# Reading a nanobody interface on a DUF4911 domain, one replacement at a time

The surface in question is mostly helical: a greasy strip with charged residues at its margins and a short loop beside it. The target is a bacterial DUF4911 domain-containing protein, and the binder is a nanobody.

Target sequence: MEKTKRFIMSREGIGFFKAILESYEEVALLTVLDGKRGDIQVIFPVCFEETVDGIIADMARFGIAFQEVADV

Starting nanobody: QVQLQESGGGLVQAGGSLRLSCAVSGSFRRIFRMDWYRQAPGKQRELVASLALDGSTKYADSVKGRFTITRDNAKNTVYLQMNSLKPEDTAVYYCHAVVLTAGRPPRLYDYWGQGTQVTVSS

In silico complex, binder last:
Amino acid sequence: MEKTKRFIMSREGIGFFKAILESYEEVALLTVLDGKRGDIQVIFPVCFEETVDGIIADMARFGIAFQEVADV
Amino acid sequence: QVQLQESGGGLVQAGGSLRLSCAVSGSFRRIFRMDWYRQAPGKQRELVASLALDGSTKYADSVKGRFTITRDNAKNTVYLQMNSLKPEDTAVYYCHAVVLTAGRPPRLYDYWGQGTQVTVSS
Repeated sequence: MEKTKRFIMSREGIGFFKAILESYEEVALLTVLDGKRGDIQVIFPVCFEETVDGIIADMARFGIAFQEVADV
Repeated sequence: QVQLQESGGGLVQAGGSLRLSCAVSGSFRRIFRMDWYRQAPGKQRELVASLALDGSTKYADSVKGRFTITRDNAKNTVYLQMNSLKPEDTAVYYCHAVVLTAGRPPRLYDYWGQGTQVTVSS
């Protein structure tokens, strides 16, 4: 069972998040929905959710700009 | 298990130049940001320069145009080139890094160097 999270991120943030997720080898997929807006989607197994949430919290702690948005 | 070691500080006359270095060692997956901070006696620690993973930089207004942050990825070393130094630049300069750890799961942590003294005499 997979979960999805959606974000608006700066270019720096997308590069940062992508580099982190790539370090986890094939567990999560980041898709850029609209590069000009920084609109991205991340899909991952439910068992990876705690890790994804930790990464997001770490990014916020170090001042990387993003906003989680609902998928309407 | 990440260590930051600063070097290059010292005494210099106003108008002079110094280059600070910060070498990163230990166990980590990737360095995501390298920063220089400084703290003068009786003042709060302030950000001087920041170098992000994508190569973008930020500088404090007081040093813009005089200081340049660069990185040598092969050596895991960041530099701060300080030109046109002023007495107001006198401070302890600290290296700061945000890294992705080698653990499972990997996490972001920050690390600080011990600091290096820069003294600018008039």

Both chains are numbered sequentially, so the nanobody numbers follow no antibody scheme. On the target, Phe16, Ala19, Ile20, Ile55 and Phe62 supply much of the greasy surface, Glu22 and Asp58 carry negative charge, Arg61 carries positive charge, and Tyr24 and Val27 sit in the loop. Every structure and every binding outcome below was computed; none was measured. The starting nanobody had no reliably predicted placement on the target, so its own contacts can't be read.

## CDR3 beside the Tyr24 loop

The first mutant, p.Pro105Gly, was scored against the starting design, and its predicted binding was judged better. It became the incumbent. Residue 105 is in the binder's CDR3. The glycine's backbone hydrogen-bonded to the target's Tyr24, whereas the proline's contacts were unknown. Glycine is small and flexible, which probably helped the loop settle there.

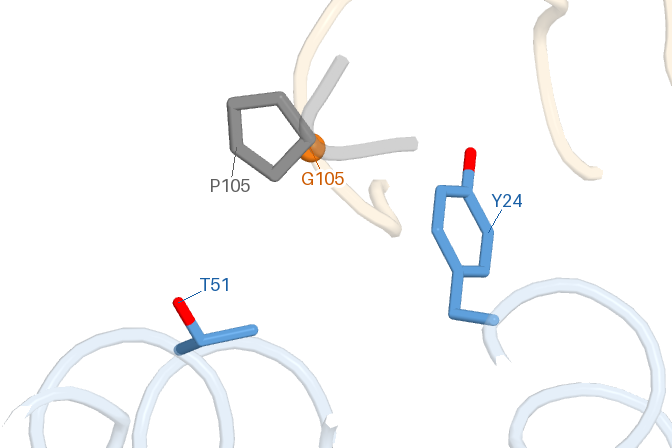
Close-up of p.Pro105Gly with the old side chain in gray, the new one in orange and the target's Tyr24 and Thr51 in blue. In every panel, a dashed line is a polar contact in that particular model; the text goes by what most predictions agree on, which may be fewer bonds.

Next came p.Phe32Ser/p.Gly105Phe/p.Pro106Leu. Direction of predicted binding: sharply downward, so the incumbent stayed. In the incumbent, CDR1 Phe32 lay against the target's Phe16, Ala19 and Ile20, Gly105 held its backbone bond to Tyr24, and Pro106 covered Ile20, Tyr24, Thr51 and Ile55. The mutant's placement was too uncertain to show what replaced them. Swapping a large greasy ring for a small polar serine may have contributed, but the three changes can't be separated.

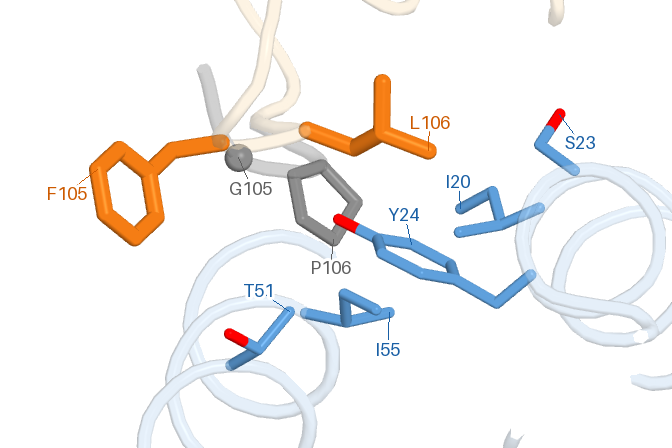
Close-up of p.Gly105Phe and p.Pro106Leu, with the target's Ile20, Ser23, Tyr24, Thr51 and Ile55.

## CDR3 and CDR1 near Phe62, CDR2 near Phe16

In terms of predicted binding, p.Asp110Asn was a large step backward from the incumbent, and it was dropped. Asp110, late in CDR3, had rested against the target's Phe62; the asparagine had no dependable placement. The two side chains are nearly the same size, so the lost negative charge is the likelier culprit, though the Phe62 contact alone doesn't explain so big a fall.

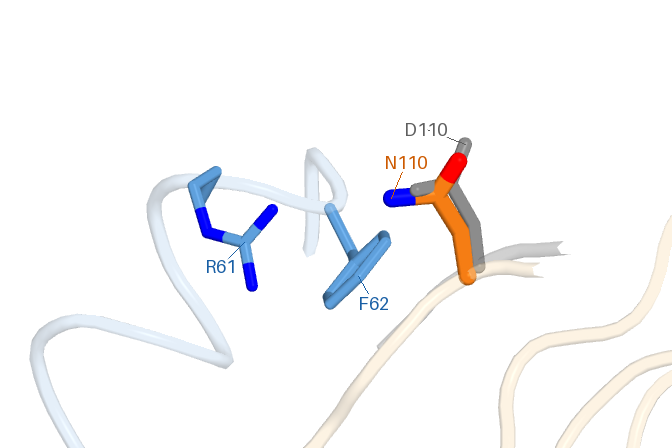
Close-up of p.Asp110Asn, with the target's Arg61 and Phe62.

With p.Leu53Met applied, binding was predicted to stay flat, and the incumbent was kept. Leu53, in CDR2, had only grazed the target's Gly15 and Ala19. Methionine made fuller contact with Phe16 and Ala19. Both side chains are greasy and similar in size, which may be why so little changed.

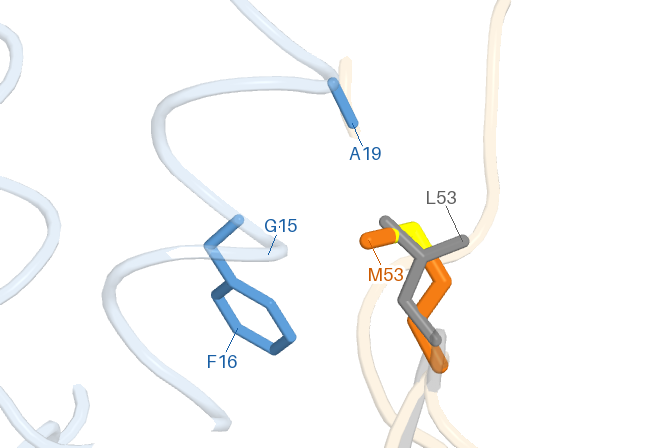
Close-up of p.Leu53Met, with the target's Gly15, Phe16 and Ala19.

The p.Arg33Trp replacement seemed to hurt predicted binding, so it wasn't carried forward. The side chain of Arg33, in CDR1, had hydrogen-bonded to the backbone of the target's Phe62. The tryptophan's position couldn't be trusted. Its bulky ring system was probably hard to accommodate here.

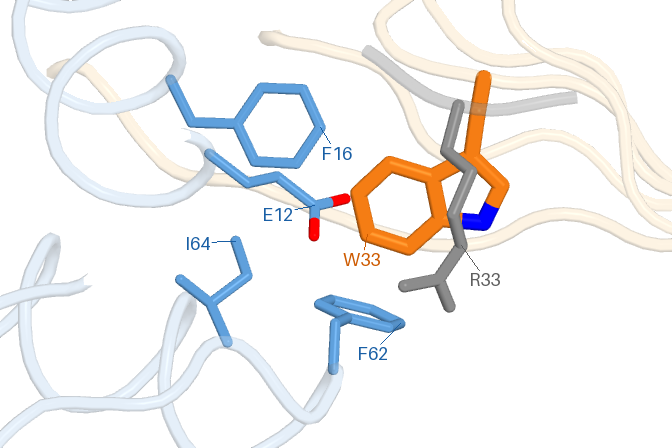
Close-up of p.Arg33Trp, with the target's Glu12, Phe16, Phe62 and Ile64.

The p.Arg33Ile/p.Ala52Phe/p.Gly105Arg mutant was scored against the same incumbent, and its predicted binding was judged worse. The incumbent had Arg33's bond to the Phe62 backbone, CDR2 Ala52 against the target's Glu12, and Gly105's backbone bond to Tyr24. No new contact could be read with confidence. The glycine's replacement by a long, charged side chain is one plausible source of trouble, but nothing here isolates it.

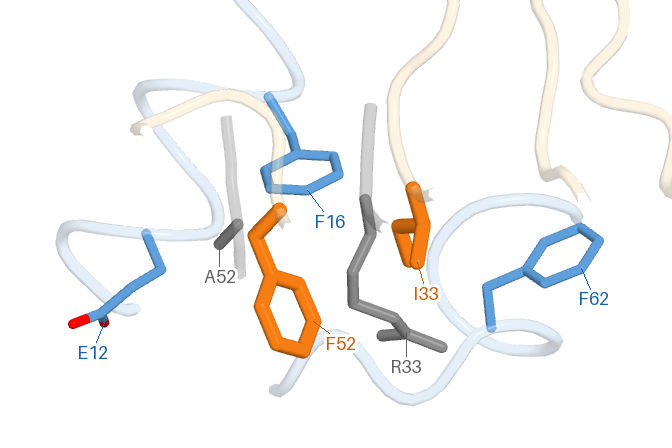
Close-up of p.Arg33Ile and p.Ala52Phe, with the target's Glu12, Phe16 and Phe62.

## CDR2 at the Gly15 end of the helix

For p.Leu53His/p.Thr101Ser, the direction of predicted binding was upward, and this mutant became the incumbent. Where Leu53 had touched Gly15 and Ala19 lightly, the His53 side chain hydrogen-bonded to the backbone of the target's Gly15 and lay against Gly15 and Phe16. In CDR3, residue 101 kept a slight contact with Tyr24 as either threonine or serine, while the backbone of neighboring Gly103 gained a bond to Tyr24. Histidine's mix of polar and aromatic character plausibly suited this spot, although the pair was tested together.

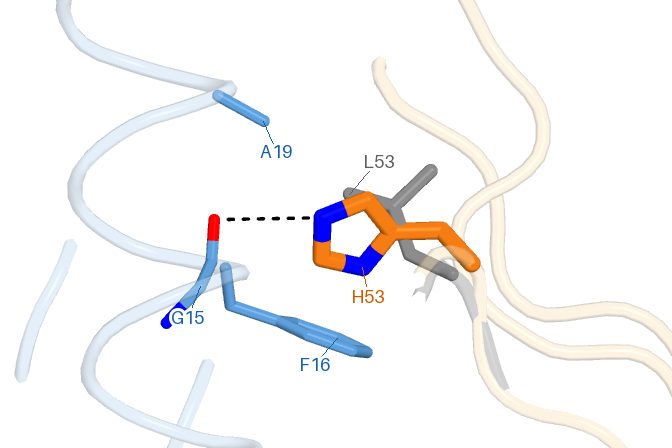
Close-up of p.Leu53His, with the target's Gly15, Phe16 and Ala19.

In terms of predicted binding, p.Ala52Phe/p.His53Gly was neither a gain nor a loss relative to the incumbent, which stayed in place. Residue 52 remained against the target's Glu12 as phenylalanine. Gly53, with no side chain to offer, lost the contacts to Gly15 and Phe16. Meanwhile the binder's Asp54 formed a salt bridge with the target's Arg11, which may have offset that loss.

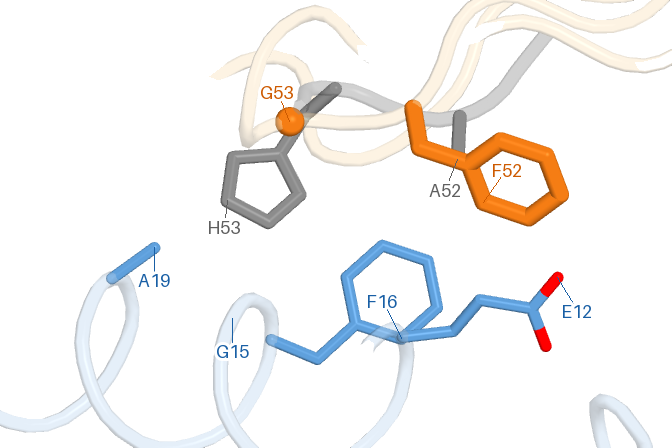
Close-up of p.Ala52Phe and p.His53Gly, with the target's Glu12, Gly15, Phe16 and Ala19.

## Ile20, Asp58 and Ser23

With p.Leu100Val applied, binding was predicted to go down, so the incumbent held. Leu100, in CDR3, had covered the target's Ile20 and Tyr24; Val100 kept only Tyr24, and the binder's Phe32 also lost its contact with Ile20. The smaller side chain probably left Ile20 less well covered in this setting.

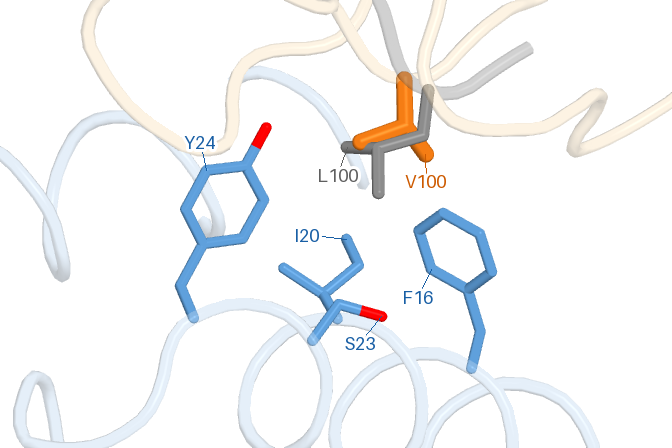
Close-up of p.Leu100Val, with the target's Phe16, Ile20, Ser23 and Tyr24.

The p.Arg33Phe/p.Pro106Phe/p.Arg107Lys replacements seemed to hurt predicted binding badly, and they were discarded. Arg33 had bonded to the Phe62 backbone, Pro106 had sat against Tyr24, Thr51 and Ile55, and CDR3 Arg107 had paired with the oppositely charged Asp58 of the target. No replacement had a placement worth trusting. Lysine keeps the positive charge, so charge loss at 107 can't be the reason; two added bulky rings might be, but the trio doesn't say.

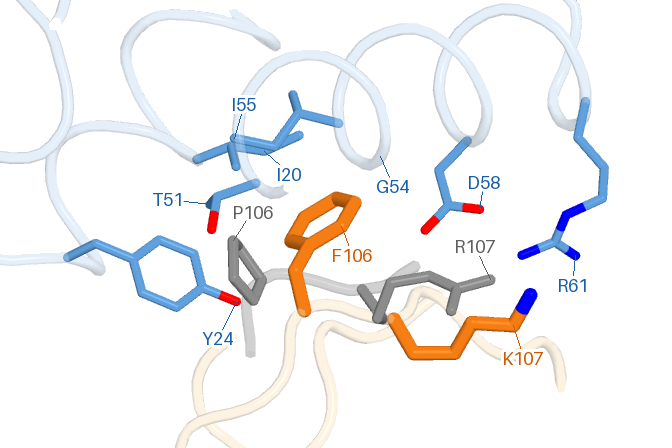
Close-up of p.Pro106Phe and p.Arg107Lys, with the target's Ile20, Tyr24, Thr51, Gly54, Ile55, Asp58 and Arg61.

The p.Arg29Tyr mutant was scored against the incumbent, and its predicted binding was judged worse. It went no further. Arg29, in CDR1, had hydrogen-bonded to the target's Tyr24 and lain against it. Tyr29 rested on Ser23 instead. His53's contact with Phe16 and Gly103's backbone bond to Tyr24 disappeared too. Losing the arginine's polar link to Tyr24 probably mattered.

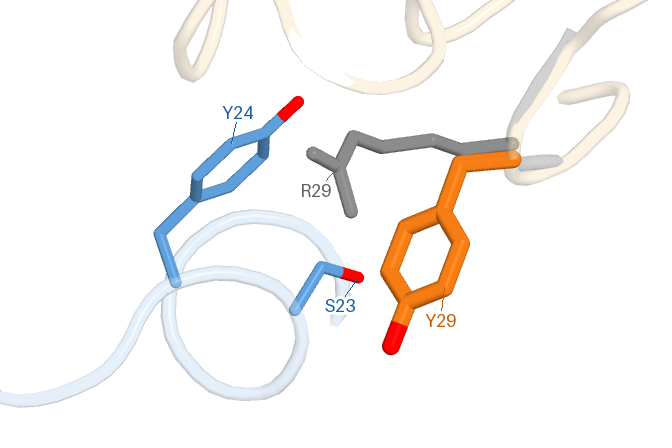
Close-up of p.Arg29Tyr, with the target's Ser23 and Tyr24.

## CDR1 over Phe16 and Ala19, CDR3 by Phe62

For p.Phe32Met, the direction of predicted binding was upward, and it became the incumbent. Phe32 had covered the target's Phe16, Ala19 and Ile20; Met32 kept the first two. Elsewhere, the binder's Lys58 gained a salt bridge with the target's Glu12 and Leu108 reached Met59, while Gly103's backbone bond to Tyr24 was lost. Methionine is greasy but flexible, which likely let it preserve most of the contact.

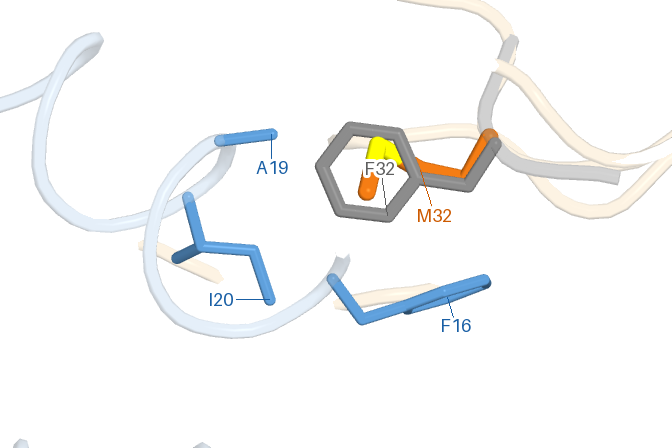
Close-up of p.Phe32Met, with the target's Phe16, Ala19 and Ile20.

In terms of predicted binding, p.Tyr109Glu was neither a gain nor a loss relative to the incumbent, and it wasn't adopted. Tyrosine and glutamate at this CDR3 position each brushed only lightly against the target's Phe62. The Lys58 salt bridge with Glu12 vanished, yet the prediction didn't fall, and the contacts don't show why.

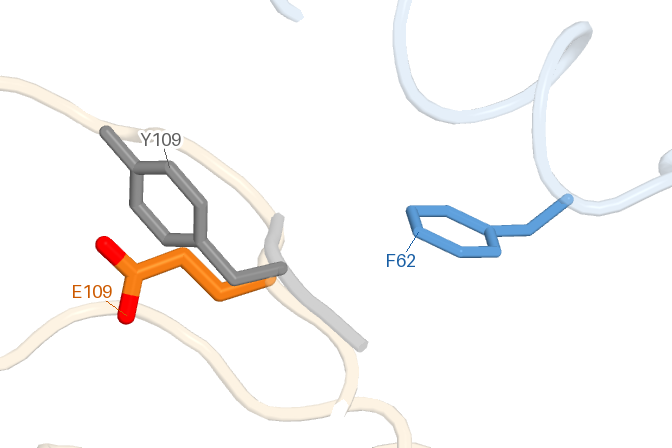
Close-up of p.Tyr109Glu, with the target's Phe62.

## From Ile20 across to Asp58

With p.Arg33Ile/p.Leu100Val/p.Gly103Ser applied, binding was predicted to go up, and the triple mutant became the incumbent. Ile33 stayed against the target's Phe16 but gave up the bond to the Phe62 backbone. Val100 covered Ile20, Tyr24 and now Ser23, and residue 103 still only skimmed Tyr24. Ala102 gained a backbone bond to Tyr24, Pro106 reached Val27, and Arg107 no longer sat close to the like-charged Arg61. His53 lost its bond to Gly15. Relief of that repulsion may have helped, but credit can't be divided among the three.

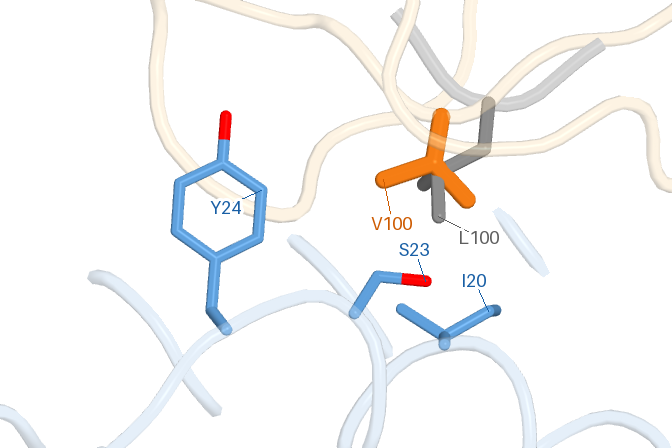
Close-up of p.Leu100Val, with the target's Ile20, Ser23 and Tyr24.

The p.Arg107His replacement seemed to hurt predicted binding, so the incumbent remained. Arg107 had made a salt bridge with the target's Asp58 and a side-chain bond to the backbone of Gly54. His107 still touched both residues and hydrogen-bonded to Asp58, but the salt bridge was gone, as were the backbone bonds from Ser101, Ala102 and Gly105 to Tyr24. Histidine is usually less positively charged than arginine, a likely handicap beside an aspartate.

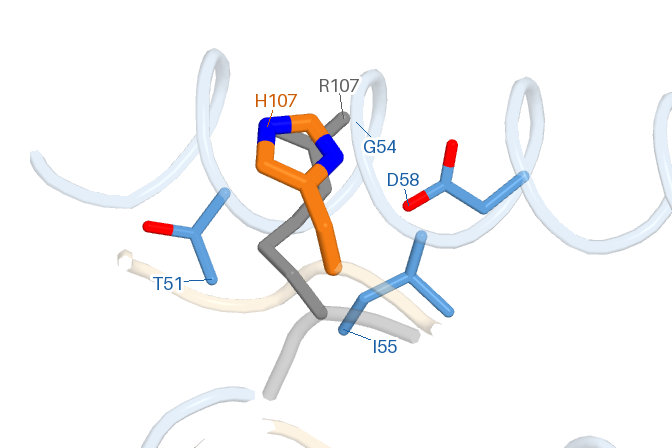
Close-up of p.Arg107His, with the target's Thr51, Gly54, Ile55 and Asp58.

## Residue 109, at the margin

The p.Tyr109Glu mutant was scored again, now against the newer incumbent, and its predicted binding was judged better. It was carried forward. Neither side chain held a steady contact with the target, and Arg107 even lost some contact with Asp58. The contacts therefore don't explain the gain.

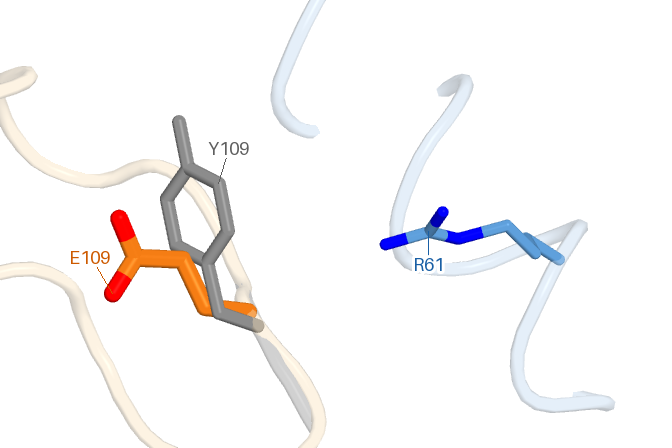
Close-up of p.Tyr109Glu, with the target's Arg61.

That last mutant was the overall best, with predicted binding far better than the start's and a confidently modelled interface.

Best nanobody: QVQLQESGGGLVQAGGSLRLSCAVSGSFRRIMIMDWYRQAPGKQRELVASLAHDGSTKYADSVKGRFTITRDNAKNTVYLQMNSLKPEDTAVYYCHAVVVSASRGPRLEDYWGQGTQVTVSS

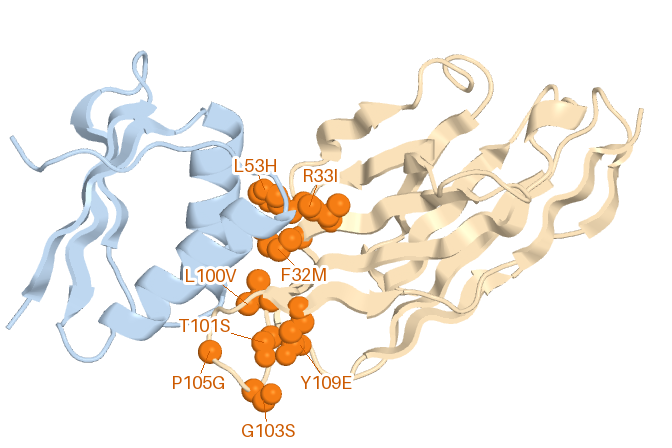
The whole final complex, with the target in pale blue, the binder in pale orange and the side chains that differ from the start as orange spheres.

## What this surface asks of a binder

The predictions favor a greasy center. Met32 and Ile33 meet the target's Phe16, Val100 covers Ile20, and Leu108 touches Phe16, Ile20 and Phe62. Position 32 favored methionine over phenylalanine. At 33, tryptophan looked unfavorable by itself, while isoleucine appeared in both a losing and a winning combination. Valine at 100 likewise depended on its companions.

Around that center, charge should be matched. Arg107 suits Asp58, and histidine was a poor substitute; lysine was tried only in a losing trio. Arg30 pairs with Glu22, and Arg29 was preferred to tyrosine beside Ser23 and Tyr24. Asp110 is best left alone.

Next to Tyr24, the predictions favor a CDR3 whose backbone can bond, with Gly105 preferred to proline and Pro106 retained. Bulkier residues at either position appeared only in losing combinations, so caution is wiser than a firm ban. Position 53 looks tolerant: histidine came with a gain, but methionine and glycine cost little in their own tests. Glutamate at 109 is worth retesting whenever its surroundings change, since its predicted benefit appeared in only one of two backgrounds.